Editing a minibinder against a halobacterial universal stress protein

The target is a UspA-like universal stress protein from Halobacteria.

Target sequence: MYQRILLPTDGSESAHAALDHALDIARQYDAELHVLHVVSAAYAEGGPGHATAVEALEEHGEETFERIRERTEALDVETACEQRHGEPHAVIVEYADDADCDLTVMGTHGRTGLQRYLLGSVTEKVVRTSDVPVLTVRHGGSGE

Starting binder sequence: NEEEEEAEEELIELIEAMAELKEEFKSGKISKNDAISILAQLFEVGVAIMKKIDKDNSYVDLFHKKFFELLLFLFSQ

Computed backbone of the complex, before any changes:
């Protein structure tokens, strides 16, 4: 059923539940996993330190790709990692079309603490505008 | 106007959220990588809010200053 699965990532280690689900589905269907990190174009309008912040966020994304590749290689899942610049929800929907992804798997966090600000905005916009199924995976652990 | 005043209050809440994020990181409750990811997402929410506010607004300047200061602090760790 699925052949190309999109996994947008924010670079957090706490987003492992979404990665776990994407990997399980990719293995079940022998699908490609497309990992996407978006650096917001809004940083280009920032004040002092804007270029340093962009470079830091790009490096953060590359470090995330390295961790994901370790897992995908261990599981023999064909994986493409891509970093793009732009408005996150628009880039996610555009990438899914460009790469012919047929499923988007996204993490979300519970609505406690700081995380209530974060995943609802981008994830809700992707769900509203996506032409393909979107699987949202709630981070449910209260452990370490 | 009323929309801009509401947006200013929301932006202030985000500035406070960045201060809380810094404290959670310093206390060891969240990792450096998670703190960076959360901070980047707070910035995205702030950008949407700032579209409702005059670019010359002092809270817009304060938000950018606090964001960049915290980001650089985290990367120096």

All structures and binding effects here are inferred by computation, not observed in experiments.

Problem: What do Glu24→Ala, Ile38→Glu and Leu71→Phe, one in each binder helix, do to the starting design?

Solution: The edits are predicted to be tolerated. Neither design settles into a reliable position on the target, so there are no contacts to compare. The starting design remains the template, meaning the best design so far, on which each mutant is built.

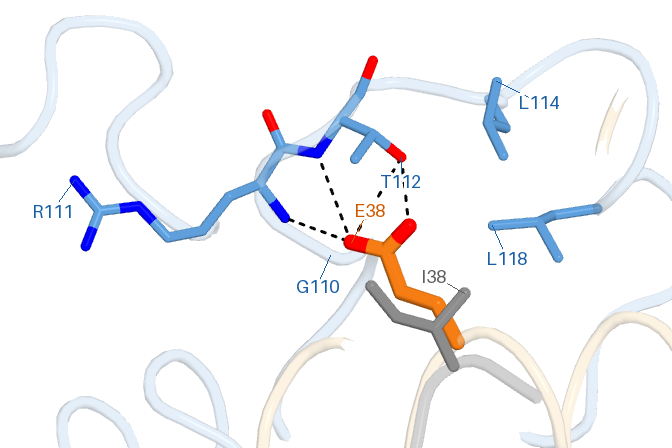
Ile38→Glu with target residues including Arg111, Leu114 and Leu118; close-ups show the old side chain in gray, the new one in orange and the target in blue. In every panel, a dashed line is a polar contact in that particular model; the text counts only contacts that most of the models share.

Problem: How does the binder respond to Glu44→Asp in helix 2, with Phe68→His, Leu72→Ile and Phe75→Trp in helix 3?

Solution: Predicted affinity holds steady. The binder's placement is still uncertain, so this says little about what these positions prefer. The edits are dropped.

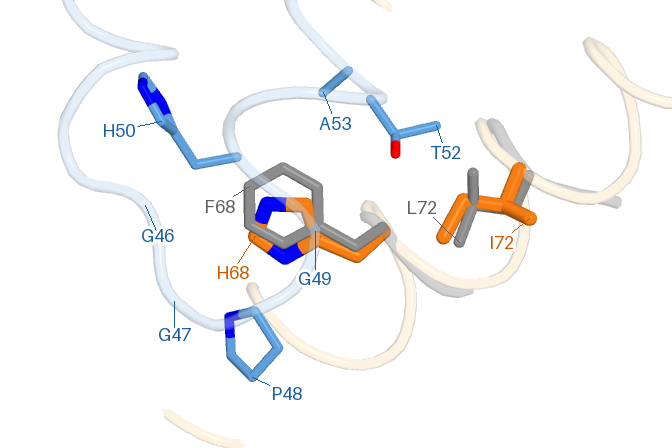
Phe68→His and Leu72→Ile with the target's Gly46 to His50, Thr52 and Ala53.

Problem: What comes of Glu24→Arg, Glu44→Met, Leu71→Met and Phe75→Val?

Solution: There is no predicted gain or loss. Removing two negative charges and adding a positive one yields no dependable binding mode, and the template stays.

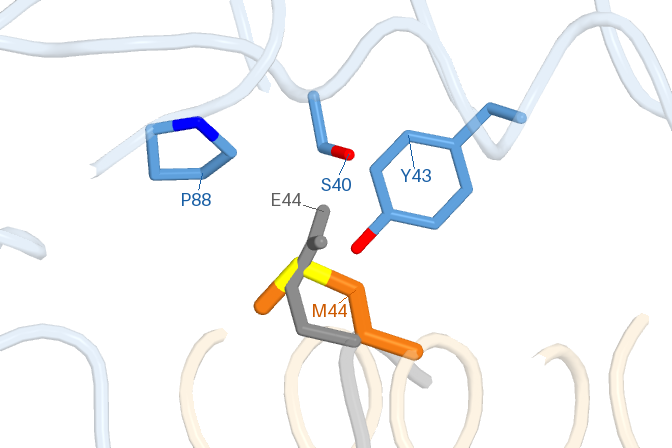
Glu44→Met with the target's Ser40, Tyr43 and Pro88.

Problem: What does Ala17→Met do in helix 1?

Solution: It is predicted to be tolerated. Methionine offers a longer, flexible nonpolar side chain, but the complex remains ill defined and the edit is not kept.

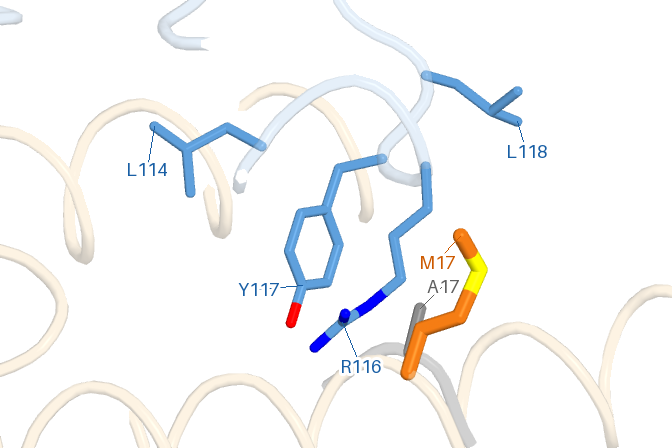
Ala17→Met with the target's Leu114, Arg116, Tyr117 and Leu118.

Problem: How do Val47→Ala and Lys51→Ser in helix 2 fare alongside Leu72→Tyr in helix 3?

Solution: Predicted affinity is about the same, and the template is unchanged. This mutant does have a defined position. Its Tyr72 rests on the target's Thr52 and hydrogen bonds to the backbone of target Gly49. Ala47 grazes the target's Ala42, while Ser51 finds no lasting partner.

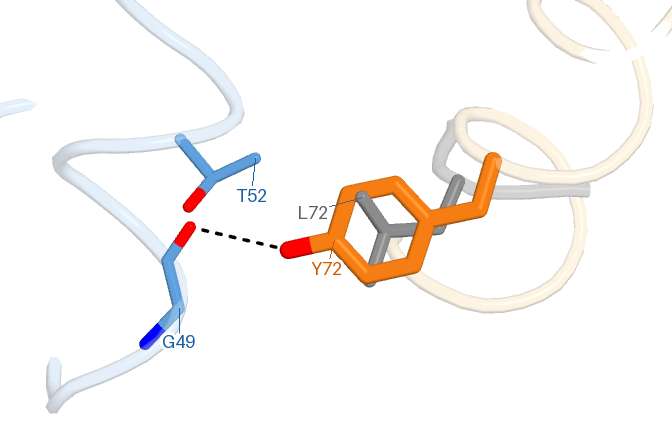
Leu72→Tyr with the target's Gly49 and Thr52.

Problem: What happens with Ser37→Tyr and Val45→Ile in helix 2, plus Phe67→Ala in helix 3?

Solution: The combination is predicted to be damaging and is discarded. It adds an aromatic ring to one helix and removes one from another, but without a reliable placement, contacts cannot explain the loss.

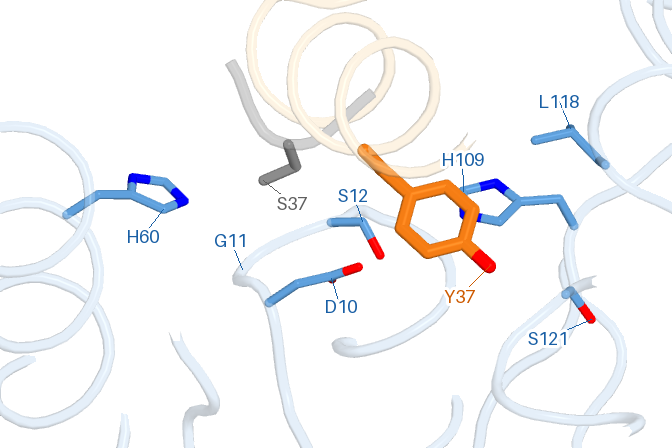
Ser37→Tyr with target residues including Asp10, His60 and His109.

Problem: What is the effect of Ala17→Tyr, Glu44→Lys, Val47→Ile and Phe68→Met?

Solution: Predicted affinity decreases, so the template stays. The edits include a charge reversal and a much bulkier residue in helix 1, but the docking is too uncertain to reveal a cause.

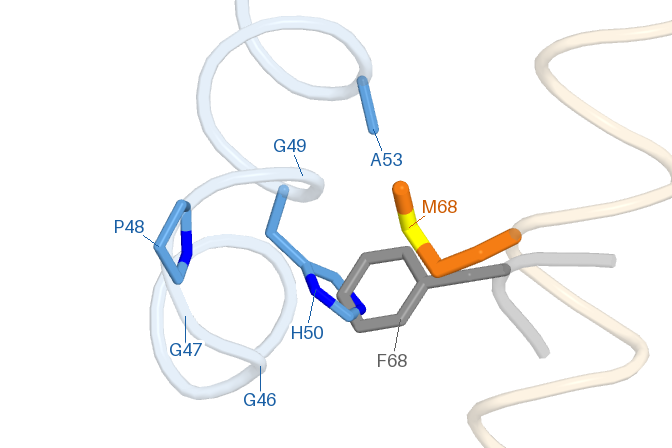
Phe68→Met with the target's Gly46 to His50 and Ala53.

Problem: Where do Ala17→Glu, Leu42→Asn, His64→Tyr and Phe75→Glu leave the binder?

Solution: They are predicted to be tolerated, and none is carried forward. Tyr64 lies against the target's Gly46, Glu17 brushes its Gly113, and Asn42 has no consistent contact. Glu75 meets the target's Ala56 but also approaches its Glu59, where repulsion may offset the new packing.

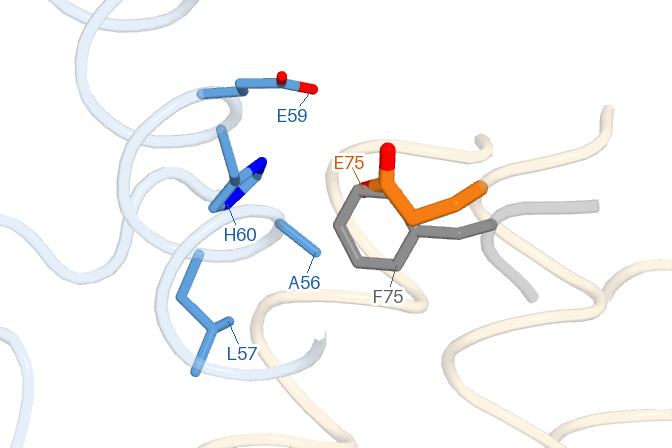
Phe75→Glu with the target's Ala56, Leu57, Glu59 and His60.

Problem: What does the added hydroxyl of Phe67→Tyr do in helix 3?

Solution: Predicted affinity is essentially unchanged. Tyr67 both packs against and hydrogen bonds to the target's Tyr43. The pairing is chemically reasonable but apparently not enough by itself, and the template keeps phenylalanine.

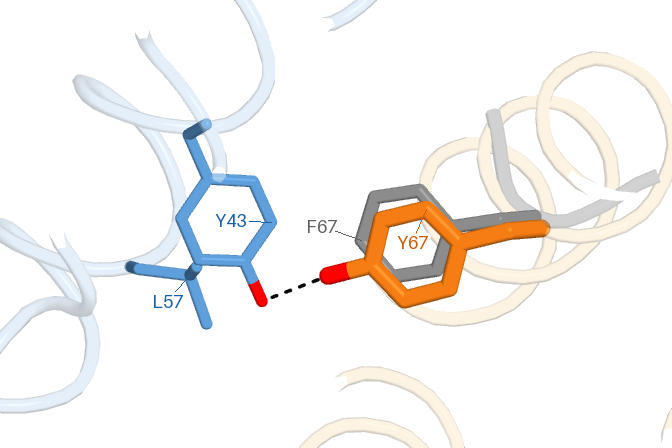
Phe67→Tyr with the target's Tyr43 and Leu57.

Problem: How does Val45→Ile in helix 2 behave alone?

Solution: It is predicted to be tolerated and is not kept. Ile45 leans on the target's Tyr117. The earlier predicted loss in a mutant containing this edit therefore probably came from Ser37→Tyr, Phe67→Ala or the combination.

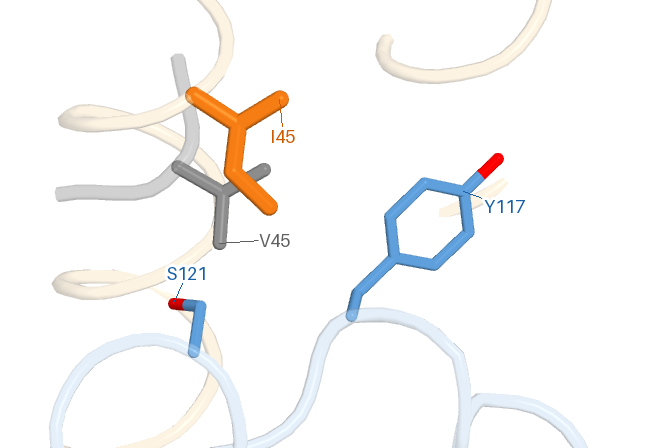
Val45→Ile with the target's Tyr117 and Ser121.

Problem: What follows from Phe75→Ile, near the end of helix 3?

Solution: The edit is predicted to be neutral, leaving the template as it is. Ile75 sits against the target's Ala56, a nonpolar match that offers no evident advantage over the aromatic ring.

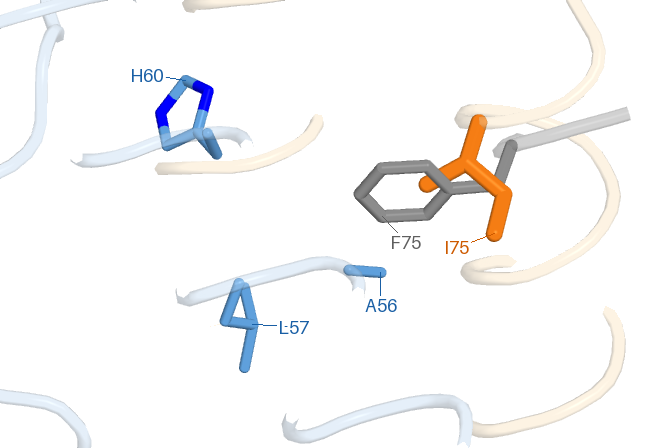
Phe75→Ile with the target's Ala56, Leu57 and His60.

Problem: What does Ala40→Val do in the middle of helix 2?

Solution: It is predicted to improve binding, and this mutant becomes the template. Where the starting design had no reliable position, Val40 now lightly touches the target's Tyr43 and Leu57. Its extra methyl groups may help seat the helix on that hydrophobic patch. Although the contact is light, the gain belongs to this one edit.

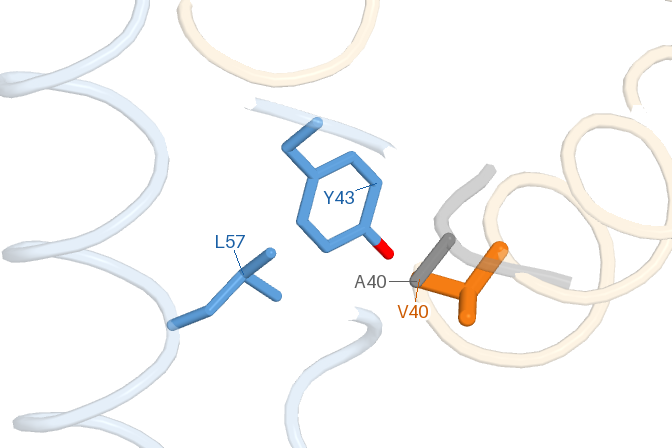
Ala40→Val with the target's Tyr43 and Leu57.

Problem: How does Lys66→Leu in helix 3 affect this template?

Solution: It is predicted to be tolerated and is left behind. Neither side chain keeps a contact with the target. Elsewhere, the binder's Glu20 gains a salt bridge to target Arg116 and its Gln41 meets target Leu118, with no net predicted benefit.

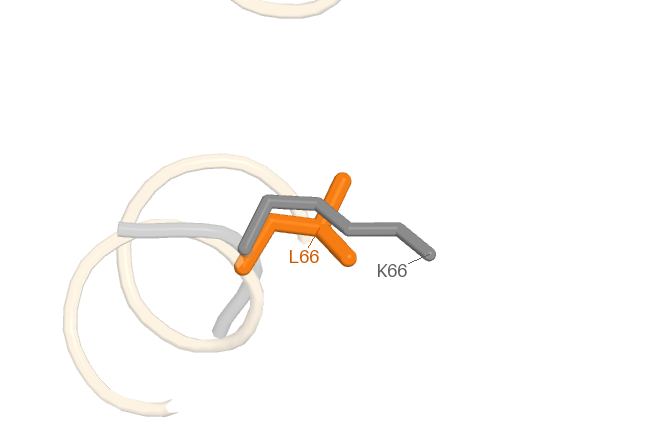
Lys66→Leu, with no target residue close enough to be drawn.

Problem: What happens when Ile36→Leu moves a side-chain branch in helix 2?

Solution: The edit is predicted to impair binding, so Ile36 stays. Both isomers pack against the target's His60. The binder's Val40 and Gln41 gain packing on target Tyr43 and Leu118 respectively, while its Glu44 loses target Pro88. Leucine's shape may nudge the helix, though these mixed changes do not clearly explain the loss.

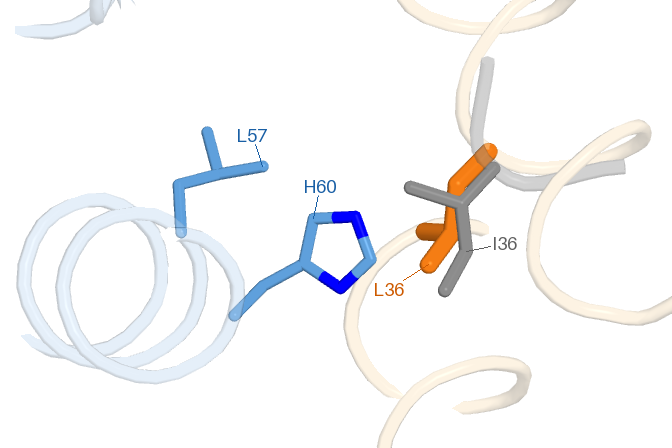
Ile36→Leu with the target's Leu57 and His60.

Problem: What is the result of Glu24→Asp in helix 1, Phe43→Met in helix 2 and Phe67→Asn in helix 3?

Solution: The result is a large predicted gain, and all three edits enter the template. The binder shifts on the target. Glu24 only skimmed the target's Leu114, whereas Asp24 forms a salt bridge with its Arg116 and a hydrogen bond with its Tyr117. Met43 keeps the old ring's contacts with target Ala42 and Tyr43. Asn67 also stays against that tyrosine and adds a hydrogen bond to it.

In the new position, the binder's Glu20 pairs with target Arg116 too, and its Leu21 reaches target Tyr117, although its Lys29 comes near the like-charged arginine. Binder Leu14, Gln41 and Phe68 lose contacts with target Tyr117, His109 and His50 respectively. Slimmer side chains may permit a better fit, but no single edit can take the credit. Tyr67 made a hydrogen bond to the same partner without a predicted gain.

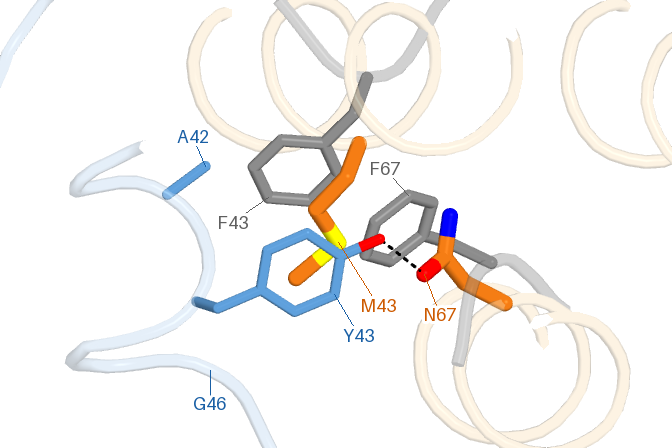
Phe43→Met and Phe67→Asn with the target's Ala42, Tyr43 and Gly46.

Problem: How does helix 1 take Glu13→Phe, Ala17→Val and Leu21→Arg?

Solution: Predicted affinity decreases, and the template stands. Glu13 only grazed the target's Leu118, and Phe13 now packs on its Tyr117. However, Ala17 and Leu21 both rested on that tyrosine, while their replacements merely brush target Leu114. The binder's Glu20 and Asp24 also lose their salt bridges, and Asp24 its hydrogen bond. The larger side chains may displace helix 1.

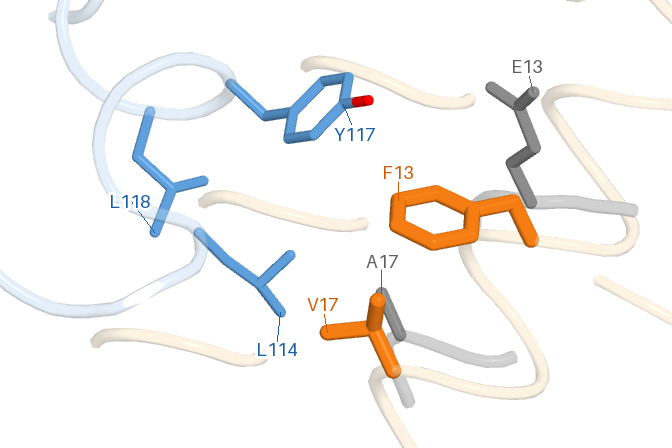
Glu13→Phe and Ala17→Val with the target's Leu114, Tyr117 and Leu118.

Problem: What comes of replacing acidic residues through Glu13→Val, Glu20→Tyr, Asp24→Phe and Asp34→Asn?

Solution: The mutant is predicted to be severely damaging and is discarded. Tyr20 and Phe24 cannot form salt bridges with the target's Arg116. Instead, Tyr20 lies on target Leu114 and Phe24 just reaches it. Val13 meets the target's Tyr117, but the binder's Leu21, Asp24 and Ile38 contacts with that ring disappear. Asn34 preserves the packing and backbone hydrogen bond with the target's Glu13, so the helix 1 edits seem the likelier cause.

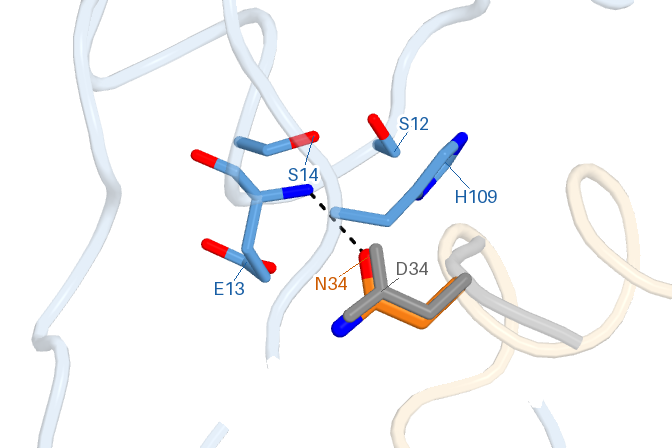
Asp34→Asn with the target's Ser12, Glu13, Ser14 and His109.

Problem: What do Glu13→Asp, Glu44→Arg and Phe68→Gln do together?

Solution: Predicted affinity decreases sharply, and none is kept. Phe68 covered the target's Gly49, Thr52 and Ala53, whereas Gln68 reaches only Gly49. Arg44 still packs on the target's Ser40 and Pro88 and gains a salt bridge to its Glu87, but gives up the hydrogen bond to Ser40 and approaches the target's positive Lys125. Asp13 hardly touches target Tyr117, and the binder's Asp24 loses both polar contacts. Lost aromatic packing and disturbed polar pairing could each contribute.

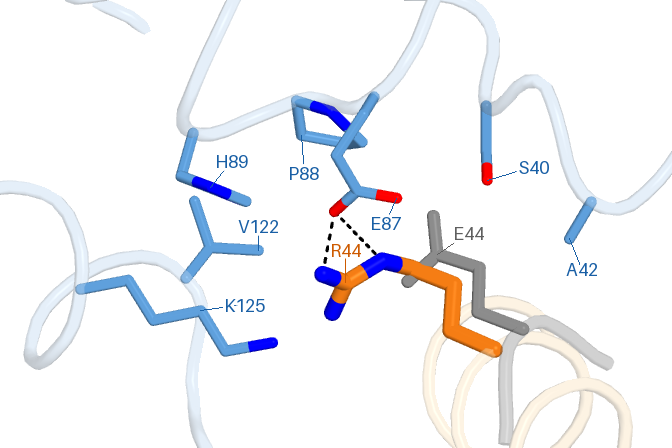
Glu44→Arg with target residues including Ser40, Glu87, Pro88 and Lys125.

Problem: How does the template respond to Ser27→Ala in helix 1, Ile30→Val in the following loop, and His64→Gln and Phe75→Ala in helix 3?

Solution: The set is predicted to be advantageous and becomes the template. Position 27 has no stable target contact either way, and Val30 gives up a faint one with target Tyr117. Gln64 keeps the target's Gly46 but loses its Gly47. Ala75 only brushes target Ala56, where phenylalanine also covered Leu57 and His60.

Elsewhere, the binder's Asn33 gains target His60 and its Phe68 gains target Tyr43. Binder Lys29 moves away from target Arg116, but Glu20 loses its salt bridge there. Binder Glu44 also leaves target Ala42, and Asp34 nears the target's like-charged Glu13. Less bulk may let the helices settle better, though the contacts do not clearly account for the gain.

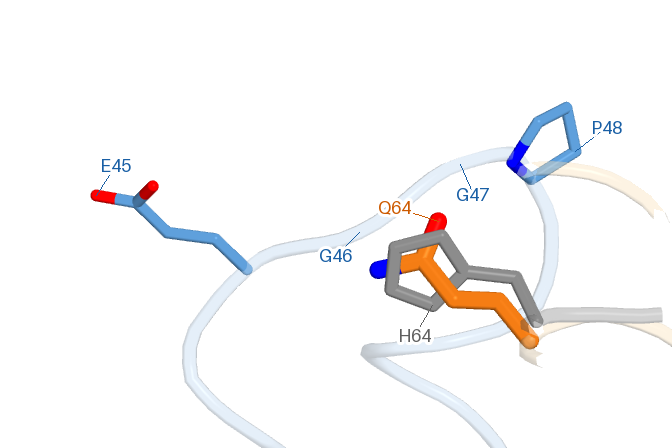
His64→Gln with the target's Glu45, Gly46, Gly47 and Pro48.

The best design carries Glu24→Asp, Ser27→Ala, Ile30→Val, Ala40→Val, Phe43→Met, His64→Gln, Phe67→Asn and Phe75→Ala. It has a confidently modelled interface and a large predicted gain over the start.

Final binder sequence: NEEEEEAEEELIELIEAMAELKEDFKAGKVSKNDAISILVQLMEVGVAIMKKIDKDNSYVDLFQKKNFELLLFLASQ

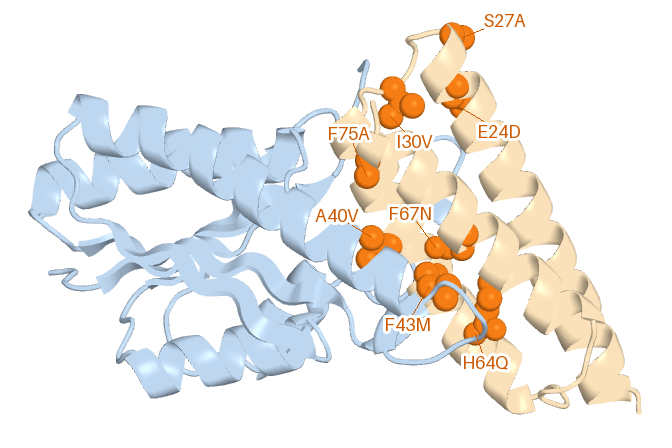
The final complex, with the target in pale blue, the binder in pale orange and side chains that differ from the start as orange spheres.

The predictions favor a binder that surrounds the target's Tyr43 with well-fitted side chains: valine at 40, methionine at 43, asparagine at 67 for a hydrogen bond, phenylalanine at 68 and leucine at 71. Val40 is the only edit with an isolated predicted gain. The binder's Phe68 also spreads over the target's Pro48 to His50 loop and Ala53, while its Val47, Gln64 and Leu72 meet target Ala42, Gly46 and Thr52 respectively. Against the target's His60, binder position 36 is predicted to prefer isoleucine to leucine. Position 75 needs no large ring.

A second patch centers on the target's Tyr117, Leu114 and Leu118. The favored design covers it with a small Ala17, leucines at 14, 21 and 42, and the side chains of Glu13 and Gln41. Polar anchors come from the binder's Asp34, Ser37 and Glu44, which hydrogen bond to the target's Glu13 backbone, Asp10 and Ser40 respectively. Acidic residues at binder positions 20 and 24 look worth keeping, although the final interface does not rely on their salt bridges to target Arg116.

The predictions argue against crowding binder positions 17 and 21 together, placing aromatic rings at 20 and 24, putting a positive charge at 44, and replacing Phe68 with a flexible chain. These warnings all come from mutants with several edits, so they are less certain than the preferences for Val40 and Ile36.